User: The target is a bacterial Rieske domain-containing protein: MKTLIRENTNVAGHLLKGKWESPLKTVDDLQTDEGSVIRVNGKRAGAYKDKNQNVYMVDTTCRHMGCEVEWNSGDRTWDCPCHGSRYSVTGEVLEGPAKQPLNKVEE
The starting antibody Fv is: VH: EVQLQQSGAELVRPGASVKLSCTASGFSLTFFWIHWVKQRPEQGLEWIGRIFAYKGKSEYDPSFQGKATITADTSSNTAYLELSSLTSEDTAVYYCTRLDLTLPGEKEYWGQGTSVTVSS VL: DIQMTQSPASLSASVGETVTITCRASGNIDDDLAWYQQKQGKSPQLLVYNTNNLADGVPSRFSGSGSGTQYSLKINSLQPEDFGSYYCQHIDYGGRLTFGGGTKLEVK

A model of the two together, with the target as the first chain:
């Protein structure tokens, strides 16, 4: 319960941080072997461009507790910062505690 | 689960045009390059070109410039190959494919091929 | 542009023999080479990717090797189902597919 109070104060800090962040990349901004959270059709998605220039899209919401996953360029994974779940480029679970893959992105 | 389903065989006259289709199921083709490959009877494989359906970006081998037009319709999840001014040299099987084994667990997929026969 | 020179164009062999097919690239392709099998009337089927990785379900009698500009596909102890056509393939930086000319493997 005390954790929720601290996370609420972090929401205010998060909102201020959001005003200073750069705009999200688009599909056209991705470089080869680059993963990023992007904007596509007005929505957020995790995207990875492979060496064949194909783009793999995942929903960035972690399937454990709903935190937003982040791209790990060293391992080519989507990592949840909250409890350490890790997902493949295509969203398959590599390490728990999550037990289900990242959702597909609807276009 | 992932499949590329191609349209049926075509028998066409010289000088005509034909439009072949390749429909994806199990994935959205929007963010994948779909390639088209030609194979004449008893011959090898020739790359025609490819399309990235997001904004309709297509690229061609120079030898197919003016012969082939590759398009896609994301609402029907379908790529198309149009061949113009048909001659006997266009008699071939045409394949669509999604090529990608750069990621663990990913497979490449080939359509079943569409036979085009150009006869007078 | 990278060109792939595949040899031999045809090869006769008996069941149980070991055969090797080669591809030479006109420039360094950094192990980015695939091998395909094609049976009469069927789509190409991937055998090997990235020089030496077997695709799922491909028997271990198939193996790929090579580096730089020289690559090989080896088929140990040929089985009746191995006869058909074989192609090497490279995809370059610009996304162009380049195929070798093919090898028709026939029963002796």
């Amino acid at each position: 319960m005390k954790t929720l109070i601290r996370e609420n104060t972090n929401v205010a800090g998060h909102l201020l941080k959001g005003k200073w962040e750069s705009p999200l990349k688009t599909v056209d901004d991705l470089q080869t072997d680059e993963g990023s959270v992007i904007r596509v059709n007005g929505k957020r998605a995790g995207a990875y461009k492979d060496k064949n220039q194909n783009v793999y899209m995942v929903d960035t919401t972690c399937r454990h507790m709903g935190c937003e996953v982040e791209w790990n360029s060293g391992d080519r994974t989507w990592d949840c910062p909250c409890h350490g779940s890790r997902y493949s480029v295509t969203g398959e679970v590599l390490e728990g505690p999550a037990k289900q893959p990242l959702n597909k992105v609807e276009e | 689960e992932v499949q590329l389903q191609q349209s049926g065989a075509e028998l066409v006259r010289p000088g005509a045009s034909v439009k072949l289709s390749c429909t994806a199921s199990g994935f959205s083709l929007t963010f994948f390059w779909i390639h088209w490959v030609k194979q004449r009877p008893e011959q090898g494989l020739e790359w025609i070109g490819r399309i990235f359906a997001y904004k309709g970006k297509s690229e061609y081998d120079p030898s197919f410039q003016g012969k082939a037009t590759i398009t896609a319709d994301t609402s029907s999840n379908t790529a198309y190959l149009e061949l113009s001014s048909l001659t006997s040299e266009d008699t071939a099987v045409y394949y669509c494919t999604r090529l990608d084994l750069t990621l663990p667990g990913e497979k490449e997929y080939w359509g079943q091929g569409t036979s085009v026969t150009v006869s007078s | 542009d990278i060109q792939m020179t595949q040899s031999p164009a045809s090869l006769s062999a008996s069941v149980g023999e070991t055969v090797t097919i080669t591809c030479r690239a006109s420039g360094n392709i950094d192990d980015d080479l695939a091998w395909y099998q094609q049976k009469q009337g069927k789509s190409p089927q991937l055998l090997v990717y990235n020089t030496n990785n077997l695709a799922d379900g491909v028997p271990s009698r198939f193996s790929g090797s090579g580096s730089g500009t020289q690559y090989s596909l080896k088929i140990n102890s040929l089985q009746p189902e191995d006869f058909g056509s074989y192609y090497c393939q490279h995809i370059d930086y610009g996304g162009r597919l380049t195929f070798g000319g093919g090898t028709k493997l026939e029963v002796k």
Where is the site?

Model: It spans the target's helical Val27 and Asp28, strand residues including Val40, Tyr48, Asp50 and Gln53 through Met57, and loop residues including Lys51, Asn52, Val89 and Glu107. Binder residues carry H: or L: for heavy or light chain, numbered sequentially along each; target residues have no prefix. All structures and outcomes here come from computation, not measurement. The baseline is the best design so far.

User: H:Phe32 in CDR-H1 rests against Asn54 and Tyr56. Is H:Phe32Tyr an upgrade over the baseline?

Model: No, it's a large predicted downgrade, with no reliable binding pose. There may be no room for the added hydroxyl.

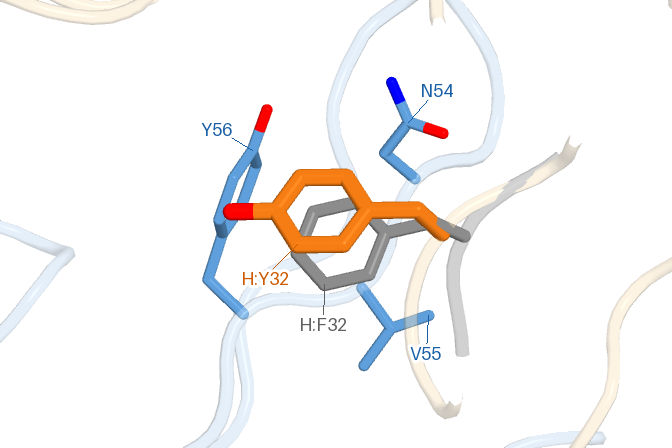
H:Phe32Tyr beside Asn54 and Tyr56, with the old side chain gray, the new one orange and target residues blue. Only one of the repeated predictions is pictured each time, with dashes for its possible hydrogen bonds; the text follows the consensus of the predictions, so the two can differ.

User: Classify H:Ser28Met, H:Tyr54Val and H:Thr102Asn together. H:Ser28 has no steady contact, H:Tyr54 covers Val27 and Val40, and H:Thr102 hydrogen-bonds to Asp50 and touches Lys51.

Model: Strongly affinity-reducing, as predicted. The pose becomes uncertain. Less hydrophobic cover from H:Val54 could contribute, but no mutation is isolated.

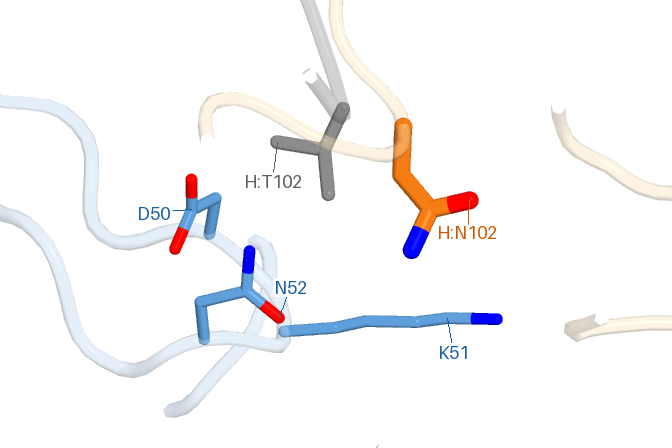
H:Thr102Asn near Asp50, Lys51 and Asn52.

User: H:Phe31 contacts Val27, Val40, Val55, Met57 and Glu107, with a backbone hydrogen bond to Val55. Tell me whether H:Phe31Leu affects binding.

Model: It seems to: predicted binding weakens sharply, and no dependable pose emerges. This broad, mostly hydrophobic patch probably suits a flat ring better than a branched chain.

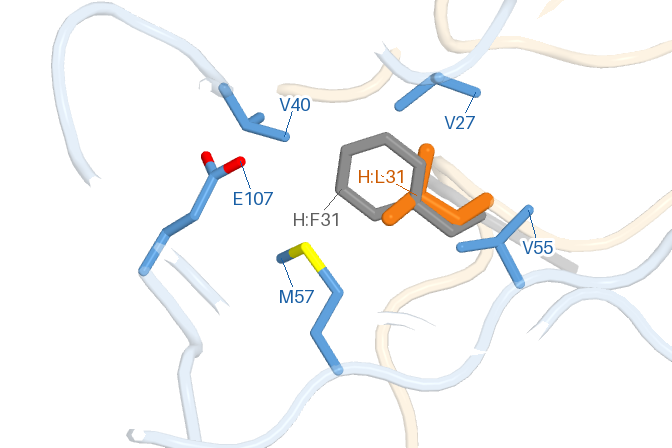
H:Phe31Leu among Val27, Val40, Val55 and Met57.

User: Is the binder improved by H:Phe32Gln, replacing the ring against Asn54 and Tyr56?

Model: It appears not; predicted binding is much worse, with the placement unresolved. Since tyrosine also fares badly, the position seems to favor a nonpolar ring.

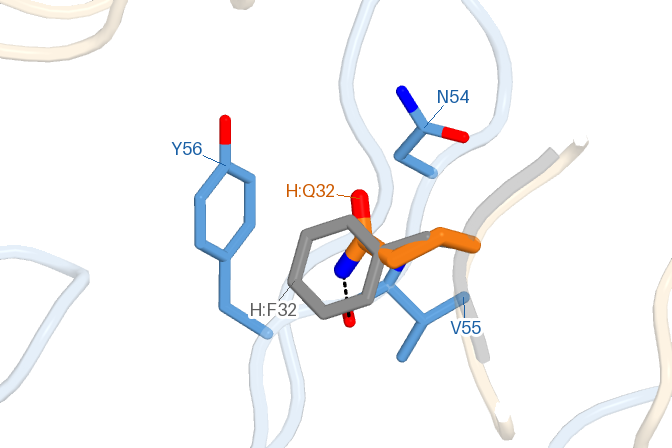
H:Phe32Gln beside Asn54 and Tyr56.

User: H:Phe31Met and H:Phe32Trp replace both those rings, and H:Glu106Arg changes a CDR-H3 residue lying against Tyr56. Is this mutant a stronger binder?

Model: No, it's predicted to be far weaker and has no convincing pose. Disturbing two sensitive positions may suffice, although the charge reversal could also matter.

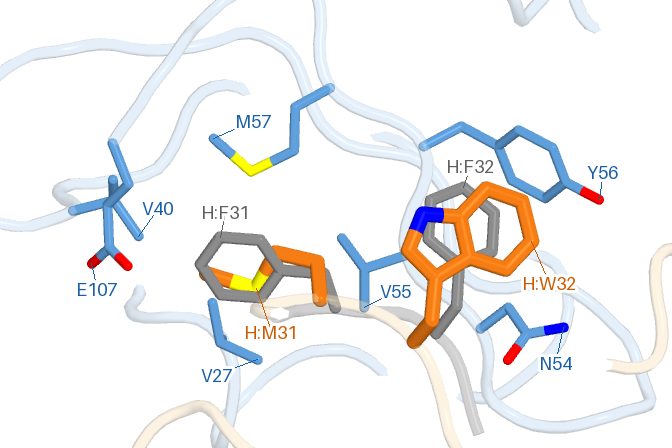
H:Phe31Met and H:Phe32Trp near Val27 and Asn54 through Met57.

User: Is H:Thr102Trp an upgrade? The threonine bonds to Asp50 and touches Lys51.

Model: No, it's a predicted downgrade, and the pose is unreliable. Tryptophan may be too bulky for this part of CDR-H3.

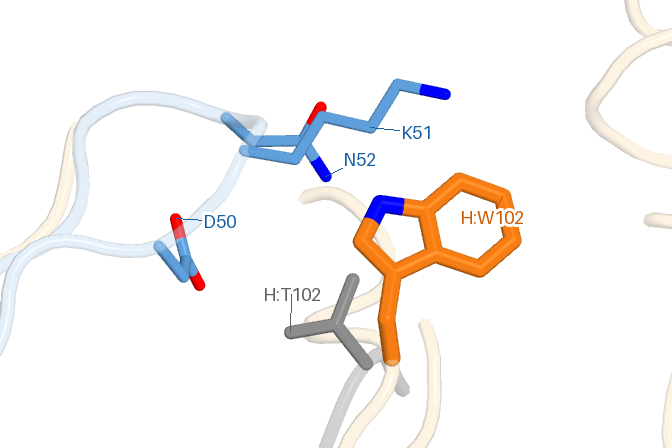
H:Thr102Trp near Asp50 and Lys51.

User: Classify H:Phe31Tyr, H:Leu103Gly and L:Gly95Leu together. H:Phe31 covers the patch around Val55, H:Leu103 contacts Tyr48, Tyr56 and Val89, and L:Gly95 has no steady contact.

Model: Affinity-enhancing in the prediction, so all three enter the baseline. H:Tyr31 keeps Val27, Val55, Met57 and the backbone bond. H:Gly103 only grazes Asp50 and Tyr56, L:Leu95 makes no lasting contact, and H:Glu106 leaves Tyr56. These contacts don't explain the gain, and no single mutation can be credited.

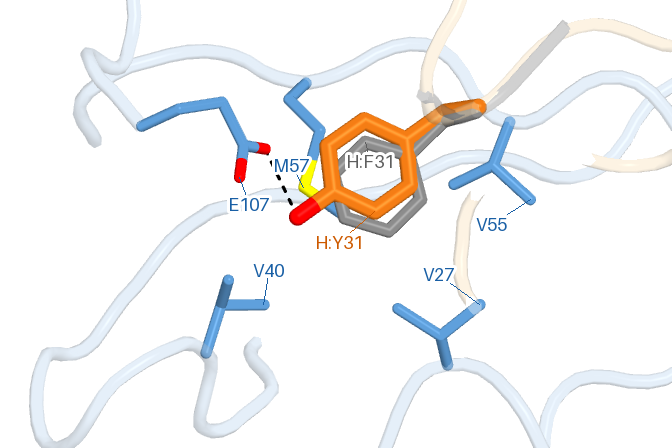
H:Phe31Tyr among Val27, Val55 and Met57.

User: H:Ser28 now brushes Glu107, while in CDR-H2, H:Tyr54 touches Val27 and H:Lys55 forms a salt bridge with Asp28. Tell me whether H:Ser28His, H:Tyr54Ser and H:Lys55Tyr together affect binding.

Model: They seem to: modelled binding weakens greatly. H:His28 skims Val105 and Glu106, H:Ser54 loses Val27, and H:Tyr55 meets Asp28 with a hydrogen bond instead. Giving up both hydrophobic contact and a charge pair is a plausible cause.

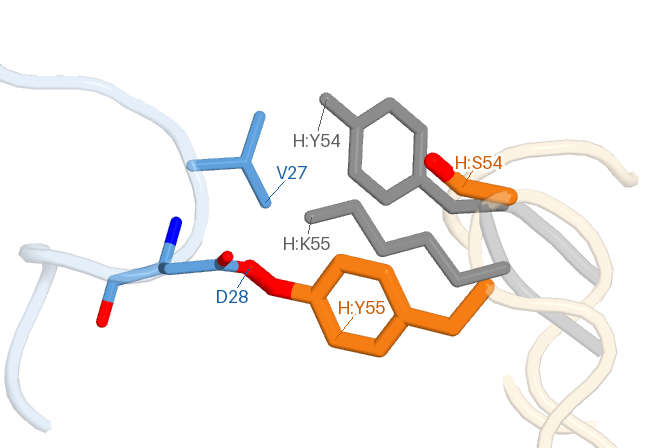
H:Lys55Tyr and H:Tyr54Ser beside Asp28 and Val27.

User: Is the binder improved by H:Lys55Glu, H:Leu99Gln and H:Asp100Ser? H:Lys55 pairs with Asp28, the H:Leu99 backbone bonds to Asn54, and H:Asp100 bonds to Tyr56 while sitting near the like-charged Asp50.

Model: It appears not; predicted binding worsens badly, leaving no trustworthy pose. H:Glu55 might repel Asp28, and H:Ser100 might miss Tyr56, but their effects can't be separated.

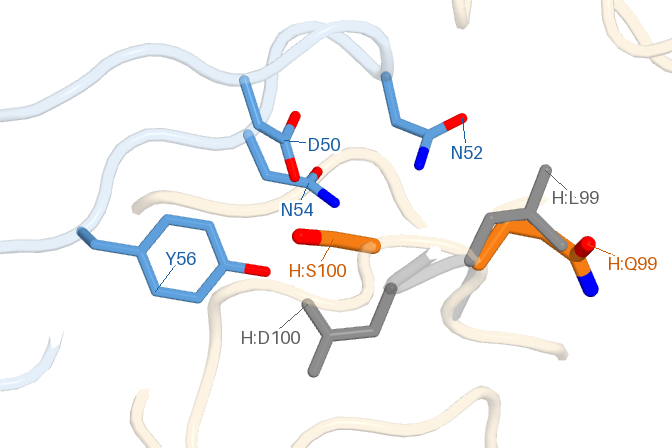
H:Asp100Ser and H:Leu99Gln, overlaid on the earlier design's pose, near Asp50, Asn54 and Tyr56.

User: H:Phe52 leans on Val27. Is the H:Phe52Trp mutant a stronger binder?

Model: No, it's predicted to be weaker. Tryptophan still touches Val27, so the contacts leave the loss unexplained.

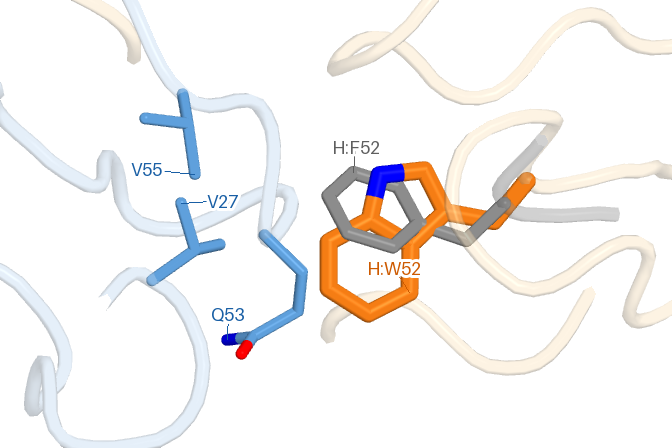
H:Phe52Trp near Val27, Gln53 and Val55.

User: H:Thr102 now touches just Lys51. Is H:Thr102Ile an upgrade?

Model: Yes, it's a predicted upgrade and becomes the baseline. Isoleucine reaches Tyr48, Tyr56 and Val89, the patch H:Leu103 once covered. H:Leu101 gains backbone hydrogen bonds to Asp50 and Lys51 and rests on Lys51. Burying the hydrophobic patch and securing the loop probably outweigh two losses: H:Trp33's bond to the Gln53 backbone and H:Phe52's contact with Val27.

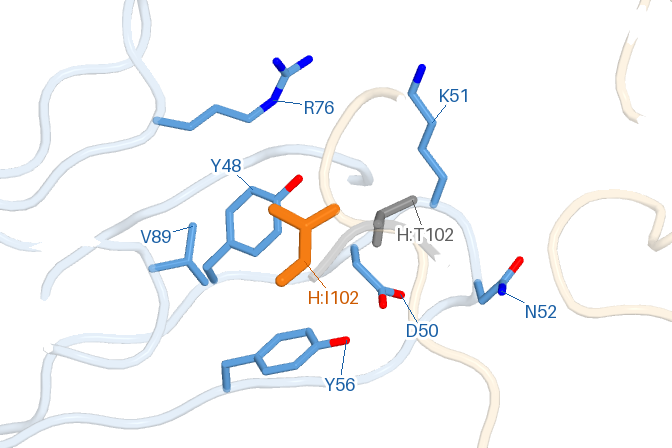
H:Thr102Ile with Tyr48, Lys51, Tyr56 and Val89.

User: Classify H:Tyr31Leu, H:Ile102Thr and L:Tyr93Arg together. H:Tyr31 sits on Val27, Val55 and Met57, H:Ile102 on Tyr48, Tyr56 and Val89, and L:Tyr93 lightly touches Lys51 through Gln53.

Model: Markedly affinity-reducing, by prediction. H:Leu31 keeps the same partners, but H:Thr102 only grazes Lys51 and Asn52, and L:Arg93 has no steady contact. H:Leu101 loses its backbone bonds, although H:Trp33, H:Phe52 and H:Tyr54 regain earlier contacts. Undoing the isoleucine likely contributes, and losing the H:Tyr31 ring may too.

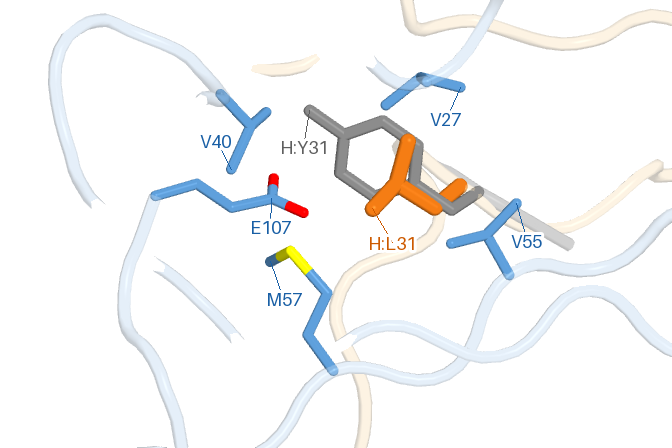
H:Tyr31Leu among Val27, Val55 and Met57.

User: Tell me whether H:Tyr31Leu, H:Leu101Glu and H:Ile102Val together affect binding. H:Tyr31 and H:Ile102 cover their hydrophobic patches, and H:Leu101 bonds to Asp50 and Lys51 while touching Lys51 and Asn52.

Model: They seem to: computed binding drops steeply. H:Leu31 keeps its partners and adds Glu107. H:Glu101 still bonds to Asp50 and Lys51 but brings negative charge near Asp50, and the shorter H:Val102 loses its patch. Repulsion and lost packing may both count, despite a salt bridge forming between L:Asp32 and Lys51.

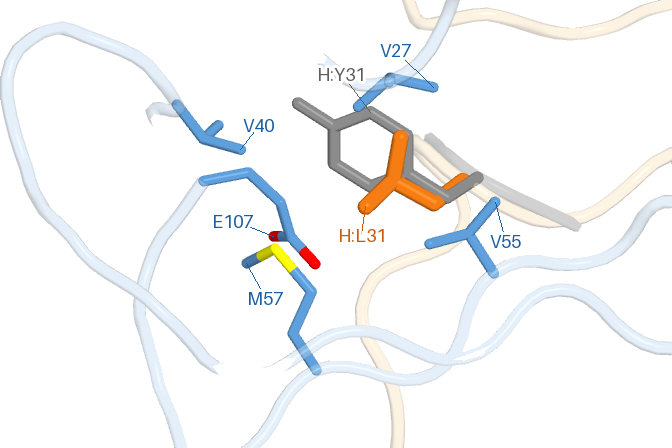
H:Tyr31Leu near Val27, Val55, Met57 and Glu107.

User: Is the binder improved by H:Leu101His, at that same position against Asp50, Lys51 and Asn52?

Model: It appears so; predicted binding improves, making this the baseline. Histidine preserves the backbone bonds and packing, and H:Thr30 gains contact with Glu107. A polar ring may suit this polar turn better than leucine, though the local contacts show no clear reason.

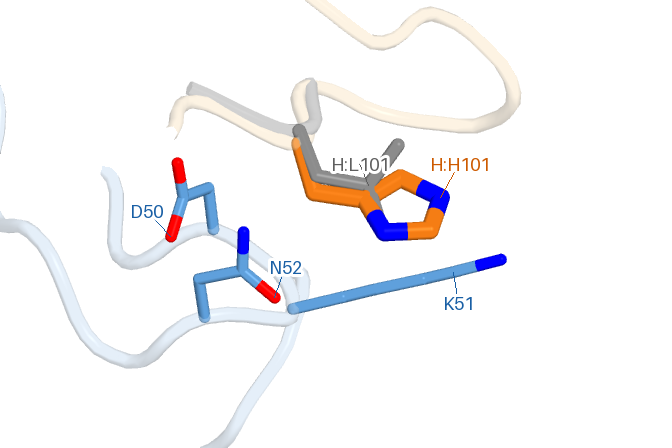
H:Leu101His beside Asp50, Lys51 and Asn52.

User: H:Ser28 has no steady contact, H:Trp33 lies on Gln53 with a backbone bond to Asn54, and H:Asp100 bonds to Tyr56. Is the mutant with H:Ser28Tyr, H:Trp33Thr and H:Asp100Trp a stronger binder?

Model: No, it's expected to be much weaker, and its placement is uncertain. Removing one large ring and inserting another at the center could disrupt the fit, even with an acid gone from beside Asp50.

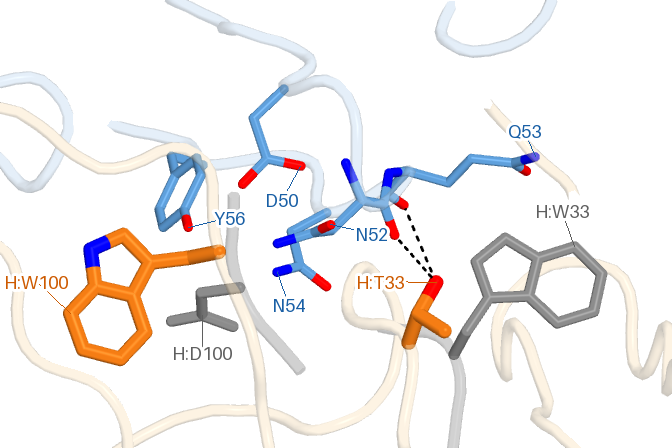
H:Asp100Trp and H:Trp33Thr near Asp50, Gln53, Asn54 and Tyr56.

User: L:Tyr93 in CDR-L3 rests on Lys51. Is L:Tyr93Asp an upgrade?

Model: No, it's a predicted sideways move, so the baseline stays. Aspartate forms no lasting contact, even with Lys51, suggesting that this position contributes little.

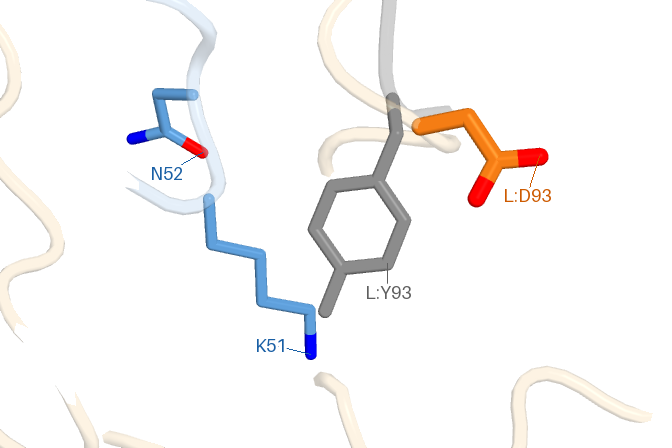
L:Tyr93Asp near Lys51 and Asn52.

User: Classify H:Thr30Lys, H:Tyr31Lys and H:Gly103Arg together. H:Thr30 hydrogen-bonds to Glu107, H:Tyr31 covers Val27, Val55 and Met57, and the H:Gly103 backbone bonds to Tyr48.

Model: Predicted to be severely affinity-reducing, with no credible pose. H:Lys31 would put charge on a hydrophobic patch and H:Arg103 might crowd the loop, though neither is isolated.

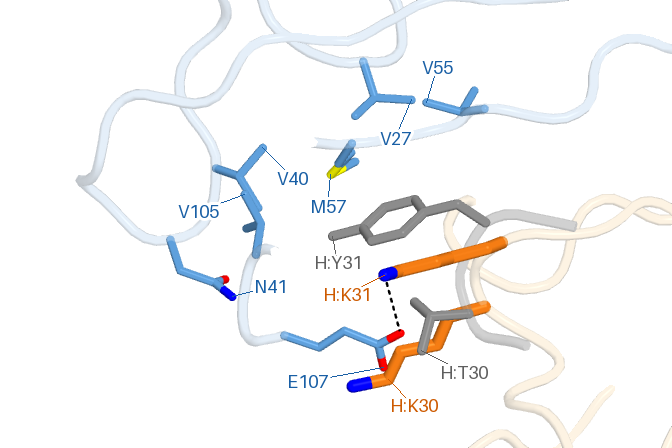
H:Tyr31Lys and H:Thr30Lys near Val27, Val55, Met57 and Glu107.

User: Which design is best overall, and what does this target want?

Model: The best carries H:Phe31Tyr, H:Leu101His, H:Thr102Ile, H:Leu103Gly and L:Gly95Leu, and is predicted to bind far better than the start, with a confidently modelled interface: VH: EVQLQQSGAELVRPGASVKLSCTASGFSLTYFWIHWVKQRPEQGLEWIGRIFAYKGKSEYDPSFQGKATITADTSSNTAYLELSSLTSEDTAVYYCTRLDHIGPGEKEYWGQGTSVTVSS VL: DIQMTQSPASLSASVGETVTITCRASGNIDDDLAWYQQKQGKSPQLLVYNTNNLADGVPSRFSGSGSGTQYSLKINSLQPEDFGSYYCQHIDYGLRLTFGGGTKLEVK

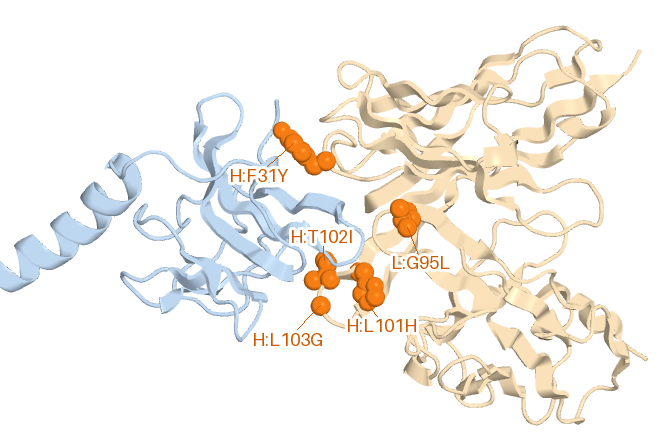
The final complex, with the target pale blue, the binder pale orange and the changed side chains as orange spheres.

The predictions favor heavy-chain cover of two hydrophobic patches: an aromatic ring like H:Tyr31 on Val27, Val55 and Met57, and H:Ile102 on Tyr48, Tyr56 and Val89, with the small H:Gly103 next to it. Between them, they favor the unsubstituted ring of H:Phe32 against Asn54 and Tyr56, and H:His101 at the Asp50 to Asn52 turn. Backbone hydrogen bonds from H:Tyr31, H:Trp33, H:Leu99, H:His101 and H:Gly103 hold the loops along the target.

H:Trp33, H:Tyr54, the positive H:Lys55 opposite Asp28, and H:Asp100 bonded to Tyr56 look worth keeping, though they are changed only in combinations. L:Tyr93 seems dispensable. The predictions argue against polar replacements for H:Phe32, leucine in place of the H:Tyr31 ring, tryptophan in place of H:Phe52 or H:Thr102, and, more tentatively, new negative charge facing Asp28 or Asp50.